A methionine sits amid the helices that form this binding site on V-type proton ATPase subunit E from Clostridium, with hydrophobic side chains and charged residues nearby. Facing it is a 79-residue minibinder that uses a long helix and neighbouring strands. All structures and binding effects here are model predictions, and experiments might show otherwise.

Target sequence: MSNIDNLTSRIVKDAEDKKRIILSEAEEKKSKIIAKKQEKAASEEKIIIEKAETEAVAREERIISSAELQARNEKLKSKQTVISKVFETTIEELCNASSDDFKGFVKTVILNSALAGDENLILNEQGKKMIDSDFVAELNREIGSKGNITLSDKTGNFKGGFILEKNGIEINNTFEALVSSLKDEMGLEVARVLFS

Starting binder: MSRLEFRVNDYVLVVEPFEDEEGKRKLKVTLYNLEGDSEEVVAVYDIPDPFYAAIKELVFRIAFELLEELEERERRRRR

Modelled complex:
Amino acid sequence: MSNIDNLTSRIVKDAEDKKRIILSEAEEKKSKIIAKKQEKAASEEKIIIEKAETEAVAREERIISSAELQARNEKLKSKQTVISKVFETTIEELCNASSDDFKGFVKTVILNSALAGDENLILNEQGKKMIDSDFVAELNREIGSKGNITLSDKTGNFKGGFILEKNGIEINNTFEALVSSLKDEMGLEVARVLFS
Amino acid sequence: MSRLEFRVNDYVLVVEPFEDEEGKRKLKVTLYNLEGDSEEVVAVYDIPDPFYAAIKELVFRIAFELLEELEERERRRRR
Repeated sequence: MSNIDNLTSRIVKDAEDKKRIILSEAEEKKSKIIAKKQEKAASEEKIIIEKAETEAVAREERIISSAELQARNEKLKSKQTVISKVFETTIEELCNASSDDFKGFVKTVILNSALAGDENLILNEQGKKMIDSDFVAELNREIGSKGNITLSDKTGNFKGGFILEKNGIEINNTFEALVSSLKDEMGLEVARVLFS
Repeated sequence: MSRLEFRVNDYVLVVEPFEDEEGKRKLKVTLYNLEGDSEEVVAVYDIPDPFYAAIKELVFRIAFELLEELEERERRRRR
């Protein structure tokens, strides 16, 4: 009885000690695995946050740069509007010229032009009120022997000036065309006066 | 054709005919800065025709009148 009881008691104790060691090692492995996964998660979190901060700075820079470009473009458009206003106002002033000034313009342009001399003079409604047969007769006299300009029955659709027509070919002496040419020639100098 | 002169603040715009060294008629546009005592020739154009020269003068007159109007609006905003 006593030798068997002592052997049985040692077998049970050895089994309990092995159980305690196995459970202690398993708990230690569990804790190490959790700690390692927590470190990896913290490292990955840091990388994600740093990347997001870098991307936020880059996005902010792009937004600011785009806004600065748009502001510059709006300022440029405003300057171009002011320049165009100068030339639009020039057309209006030419259209409000006196009858004598308009007659002087028509005569000067025609006499300084290389013309056949028998062109058809096309006017708008306002021009027809200023230019009569007596003026055209005087103009033809000043042109000389080839002078045979005739008033057209057509009414031109333009703000001011005149058109010369022969055989379906039109020479555009409208104030719109004149001022458009002047804007191309003088635009930079006008801008220097306005914005220097 | 005669000399035209406009003033806005410390600037004077002068538009005047002249002859170059070869005797060719030209239109000169000069901007003077009275505060800095300086001048700048903004443009020189040929004058083959007095009417086209007068229209070019009109363009600069209108430009300077518009500049004066814009400067006046700016002064009112600052008050």

That methionine is the target's Met186. Below, residues numbered 82 or higher belong to the target, and lower numbers to the binder. Each mutant is made from and compared with the reference, the best design so far, which changes only when a mutant improves on it.

## Mutant 1

What happens on changing tyrosine 45 to arginine and lysine 56 to alanine? Computed binding goes down. Strand residue Tyr45 rests on the target's Met186, whereas arginine hydrogen-bonds to the Glu185 backbone instead. On the helix, Ala56 still reaches Met186 but gives up lysine's contact with Leu182 and its salt bridge to Glu185. Thinner packing around the methionine may be the cost.

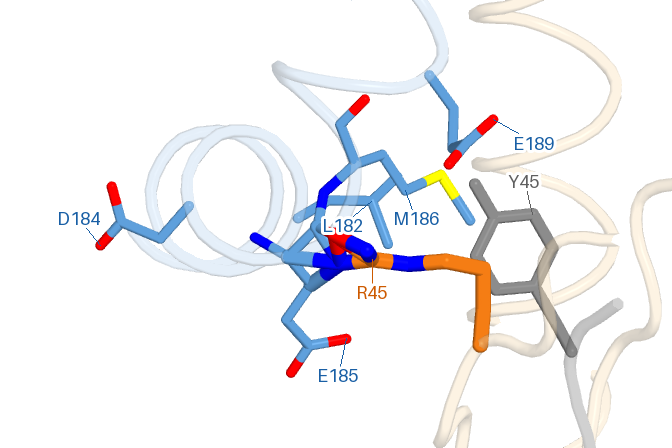
Tyrosine 45 to arginine near Glu185 and Met186, with the old side chain gray, the new one orange and target residues blue. In every panel, a dashed line is a polar contact in that particular model; the discussion ignores those that don't recur across predictions.

## Mutant 2

How does the binder fare with aspartate 49 to asparagine and lysine 56 to tyrosine? Computed binding goes up, making this the reference. In a loop, neutral Asn49 settles against the target's Thr108 and Asn112, which aspartate only grazes. Tyr56 keeps Leu182 and Met186 covered and replaces the Glu185 salt bridge with packing and a hydrogen bond. Either mutation could be responsible.

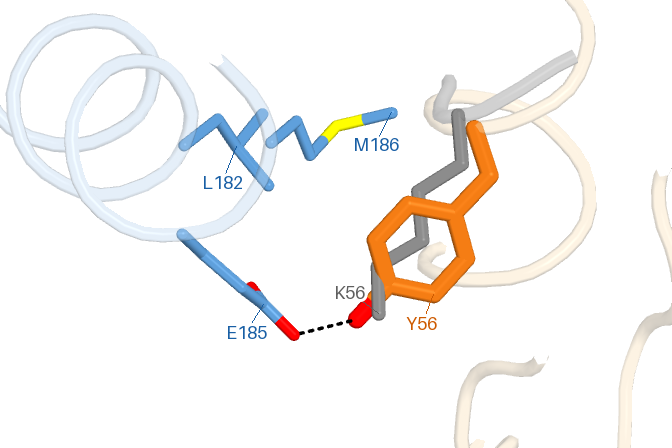
Lysine 56 to tyrosine beside Leu182, Glu185 and Met186.

## Mutant 3

What follows from asparagine 49 to serine with valine 59 to isoleucine? Computed binding drops. The shorter Ser49 loses Asn112 and hardly reaches Thr108. Helix residue Ile59 adds Thr90 and Leu182 to valine's partners, Phe87 and Met186, but the binder's Tyr56 lets go of Leu182 and Glu185. These losses may outweigh the extra packing.

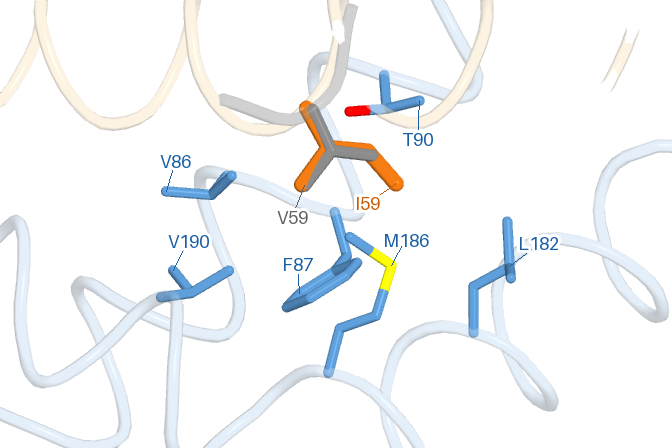
Valine 59 to isoleucine among Phe87, Thr90, Leu182 and Met186.

## Mutant 4

Where do asparagine 49 to glycine and tyrosine 56 to arginine lead? Computed binding goes down sharply. Lacking a side chain, Gly49 has no stable hold on Thr108 or Asn112. Arg56 forms a salt bridge with Glu185 and stays on Met186 but leaves Leu182. The charge pair apparently cannot offset the packing lost at both positions.

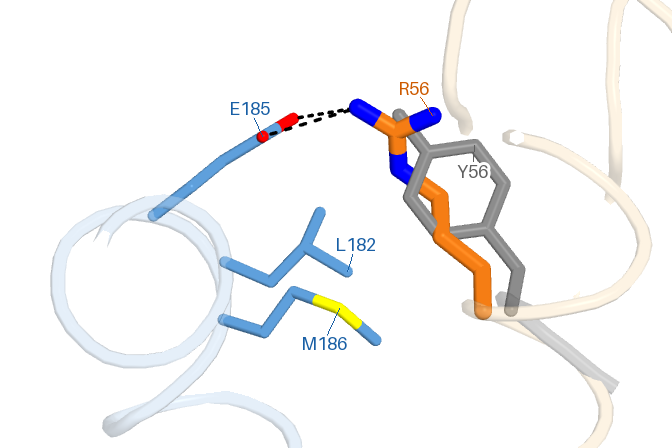
Tyrosine 56 to arginine beside Leu182, Glu185 and Met186.

## Mutant 5

Farther along the helix, what do leucine 67 to phenylalanine and glutamate 71 to leucine do? Computed binding rises, and both mutations enter the reference. Phe67 lies against the target's Leu194, as leucine does, and the binder's Leu66 now joins it there. Position 71 makes no lasting target contact in either form. A broader hydrophobic surface over Leu194 is a plausible, unproven reason.

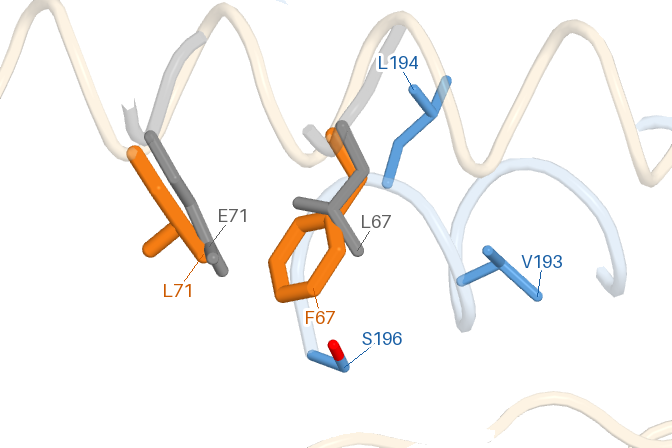
Leucine 67 to phenylalanine and glutamate 71 to leucine, with Val193, Leu194 and Ser196.

## Mutant 6

What is the effect of valine 42 to arginine plus phenylalanine 60 to isoleucine? Computed binding falls steeply. The mutant cannot be placed on the target with confidence, so its contacts are unknown. In the reference, strand residue Val42 lies by Glu189 and Arg192, while Phe60 spans Met186, Glu189, Val190 and Val193. Arginine might repel Arg192, and isoleucine might leave a gap where the ring sits.

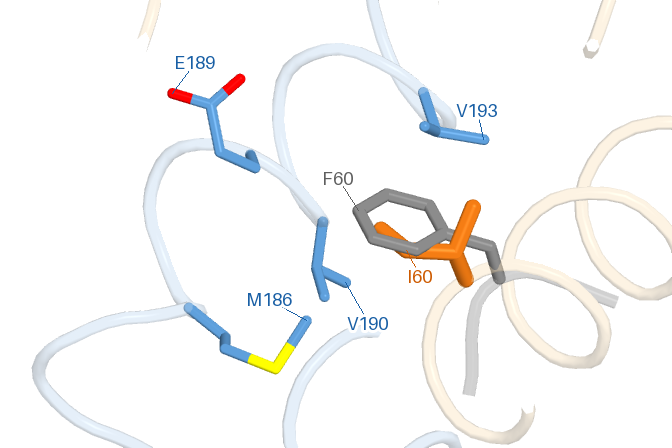
Phenylalanine 60 to isoleucine, with Met186, Glu189, Val190 and Val193.

## Mutant 7

What comes of glycine 36 to glutamate, valine 59 to isoleucine and leucine 66 to phenylalanine? Computed binding goes up, and all three are carried forward. Loop position 36 stays clear of the target. Ile59 again adds Thr90 and Leu182, while Phe66 keeps Lys85 and trades Val82 and Leu194 for Val86. The binder's Leu70 also gains Phe195. Since Ile59 also appears in mutant 3, its companions seem to matter.

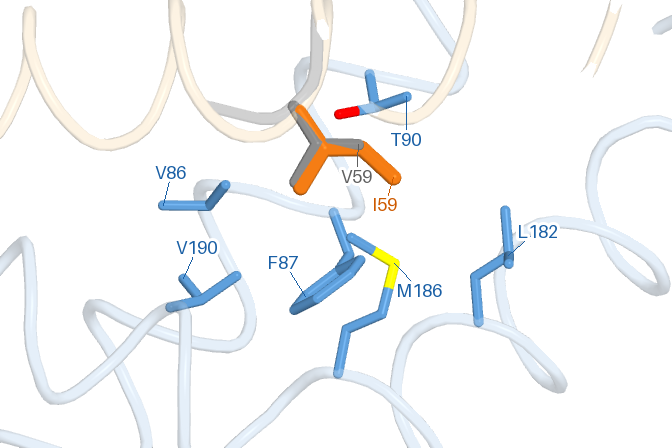
Valine 59 to isoleucine, surrounded by Phe87, Thr90, Leu182 and Met186.

## Mutant 8

How do tyrosine 45 to phenylalanine, phenylalanine 51 to leucine and phenylalanine 66 to leucine play out? They bring a large drop in computed binding. Phe45 keeps tyrosine's packing on Met186 and Glu189. Near the start of the helix, Leu51 retains Phe105 but swaps Leu178 for Thr108. Leu66 shifts from Val86 back to Val82 and Leu194. The smaller leucines may fill these hydrophobic patches less well than rings.

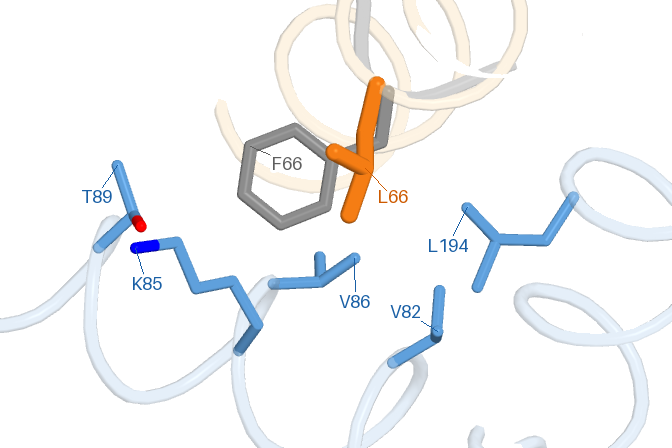
Phenylalanine 66 to leucine near Val82, Lys85, Val86 and Leu194.

## Mutant 9

What about leucine 13 to valine, tyrosine 52 to phenylalanine and alanine 63 to glycine? Computed binding goes far down. Strand residue Val13 and helix residue Phe52 sit more firmly on Val193 and Leu182, respectively, than their predecessors. Gly63, however, loses alanine's packing on Val86 and Val193. Removing that methyl group could open a cavity and loosen the helix, though it is not tested alone.

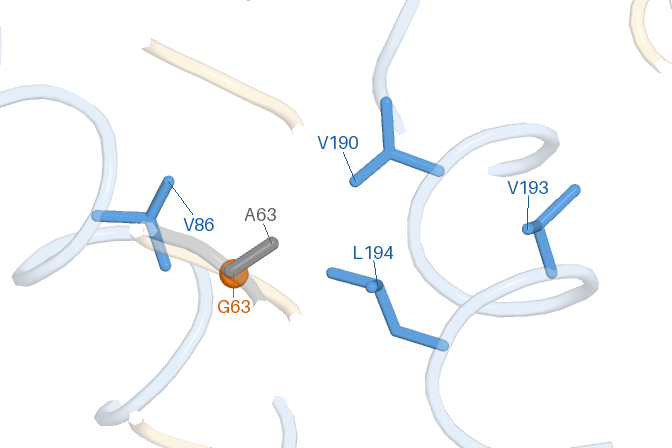
Alanine 63 to glycine, facing Val86, Val193 and Leu194.

## Mutant 10

What results from phenylalanine 51 to isoleucine and isoleucine 62 to tryptophan? Computed binding drops heavily. Ile51 keeps Phe105 but exchanges Leu178 for Val109. Midway along the helix, Trp62 stays on Val86 and Thr89 and hydrogen-bonds to Glu93, yet leaves Thr90. The binder's Val42 and Asn49 lose contacts too, suggesting that the altered shapes disturb the wider fit.

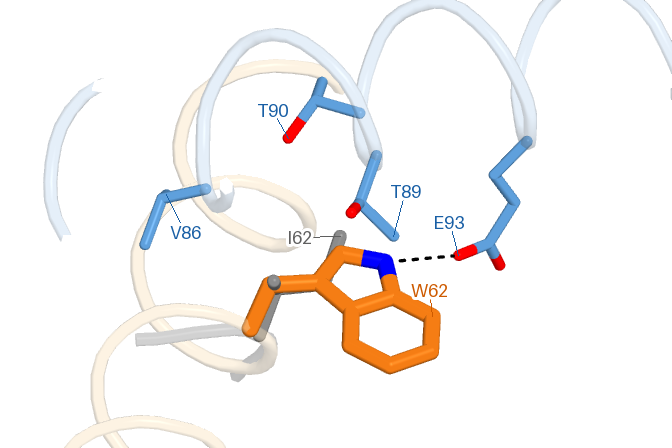
Isoleucine 62 to tryptophan over Val86, Thr89, Thr90 and Glu93.

## Mutant 11

How does the pair tyrosine 56 to phenylalanine and phenylalanine 66 to leucine compare? Computed binding is much lower. Phe56 touches Leu182 as well as Met186, while Leu66 keeps Val86 but loses Lys85. Tyr56 has no hydrogen bond to the target in this reference, so a lost bond is no explanation. Leu66 recurs from mutant 8, which points toward the missing ring without proving it.

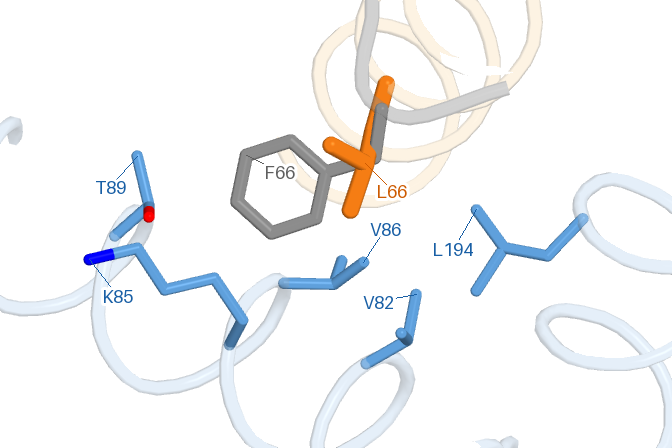
Phenylalanine 66 to leucine, with Lys85 and Val86.

## Mutant 12

In a binder strand, what do tyrosine 11 to isoleucine and valine 15 to leucine change? Computed binding climbs, giving a new reference. Position 11 only brushes Ser196 before and after, and position 15 has no persistent target contact. Elsewhere, Phe66 gains Leu194 and Phe67 gains Ser196, while Val42 loses its backbone hydrogen bond to Arg192. Direct contacts do not explain the result; the binder's own packing may shift.

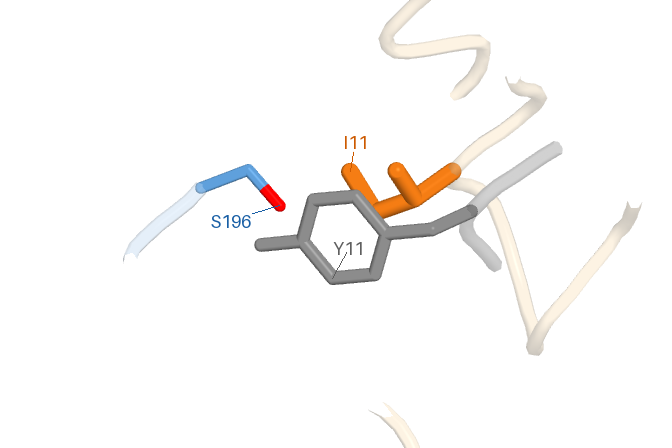
Tyrosine 11 to isoleucine near Ser196.

## Mutant 13

What do isoleucine 55 to methionine and isoleucine 62 to valine bring? Computed binding holds about level, and neither is kept. On the helix, the longer Met55 reaches Leu94 in addition to Leu182. The shorter Val62 keeps Val86 and Thr89 but loses Thr90, and the binder's Arg61 loses its salt bridge to Glu93. Gains and losses may cancel, or both substitutions may simply be tolerated.

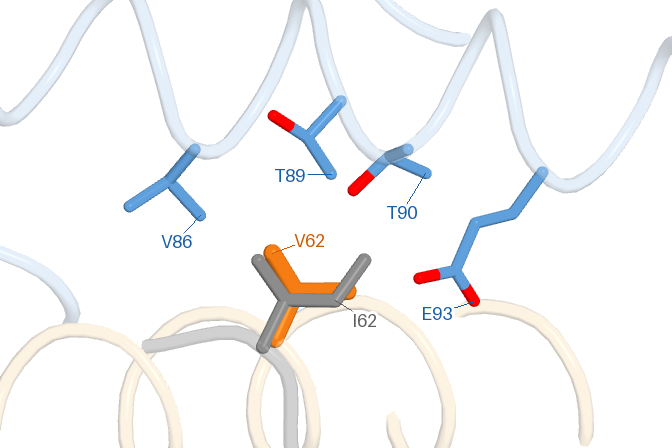
Isoleucine 62 to valine over Val86, Thr89 and Thr90.

## Mutant 14

How does the binder respond to tyrosine 52 to phenylalanine, tyrosine 56 to arginine and phenylalanine 67 to leucine? Computed binding goes down. Position 52 skims the target with either ring. Arg56 keeps Met186 and pairs with Glu185, while Leu67 holds Leu194 but no longer reaches Ser196. As in mutant 4, adding this salt bridge is not enough to compensate for the other changes.

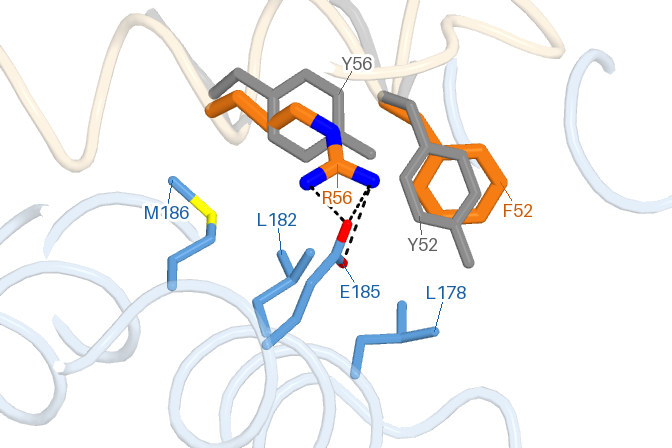
Tyrosine 56 to arginine and tyrosine 52 to phenylalanine, with Leu178, Leu182, Glu185 and Met186.

## Mutant 15

What happens with leucine 31 to isoleucine, proline 50 to glutamate and isoleucine 62 to serine? Computed binding declines. On a strand, Ile31 extends from Ser196 to Arg192 and Val193. But Glu50 gives up proline's contact with Thr108, and Ser62 leaves Thr90 and scarcely meets Val86 and Thr89. Serine is probably too small and polar to cover their methyl groups.

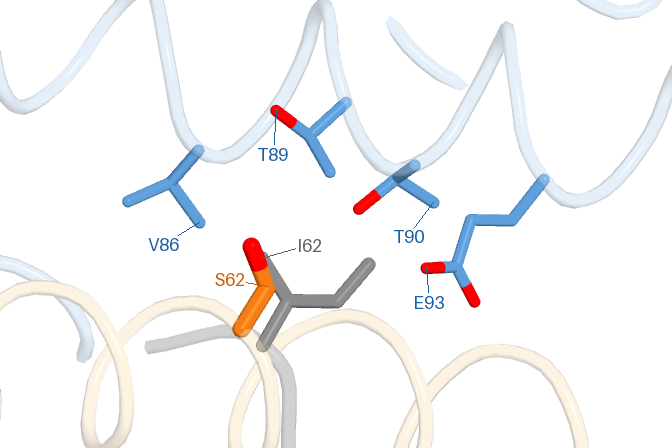
Isoleucine 62 to serine, facing Val86, Thr89 and Thr90.

## Mutant 16

What is the outcome of leucine 31 to alanine, alanine 43 to glycine and phenylalanine 67 to histidine? Computed binding slips below the reference. On the strands, Ala31 loses Ser196 and Gly43 nearly loses Glu189. His67 stays against Leu194 and hydrogen-bonds to the backbone of Val193 and Leu194, but leaves Ser196. The new bonds seem not to repay the reduced packing.

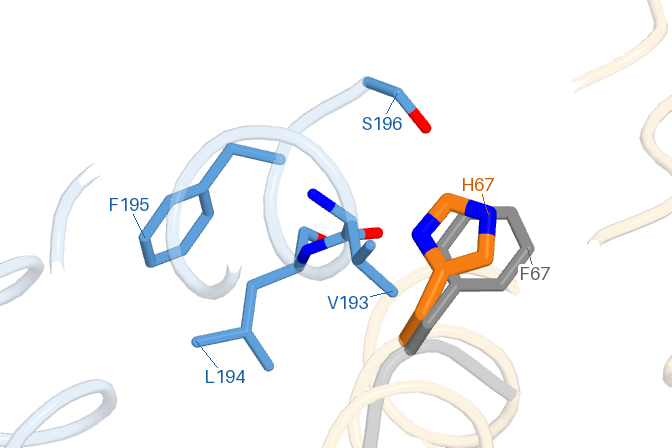
Phenylalanine 67 to histidine beside Val193, Leu194 and Ser196.

## The resulting binder

Mutant 12 is the best overall, with computed binding far above the start and a confidently predicted interface. It carries Ile11, Leu15, Glu36, Asn49, Tyr56, Ile59, Phe66, Phe67 and Leu71.

Final binder: MSRLEFRVNDIVLVLEPFEDEEGKRKLKVTLYNLEEDSEEVVAVYDIPNPFYAAIYELIFRIAFEFFEELLERERRRRR

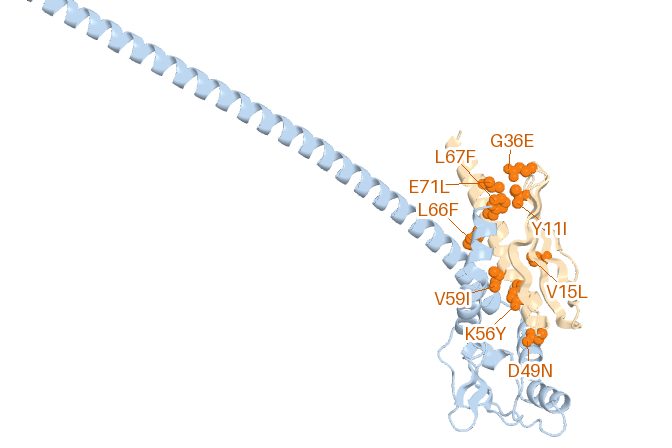
The final complex, target pale blue and binder pale orange, with side chains that differ from the start as orange spheres.

## What the target wants

The predictions favor broad hydrophobic coverage, though every mutant combines mutations, so individual preferences remain inferences. The binder's Tyr45, Tyr56, Ile59 and Phe60 surround the target's Met186. Phenylalanine is favored at binder position 51, against Leu94, Phe105 and Leu178, and at 66 and 67, around Leu194. Medium-sized aliphatic side chains suit positions 55 and 62, with alanine at 63 facing Val86.

At the edges, the favored design places Asn49 against Thr108 and Asn112, and pairs Glu40 with Arg192 and Arg61 with Glu93. The predictions argue against glycine at contact positions, arginine at 42 or 56, leucine at 66, and tryptophan or serine at 62. Above all, they discourage giving up close packing for an extra hydrogen bond or salt bridge.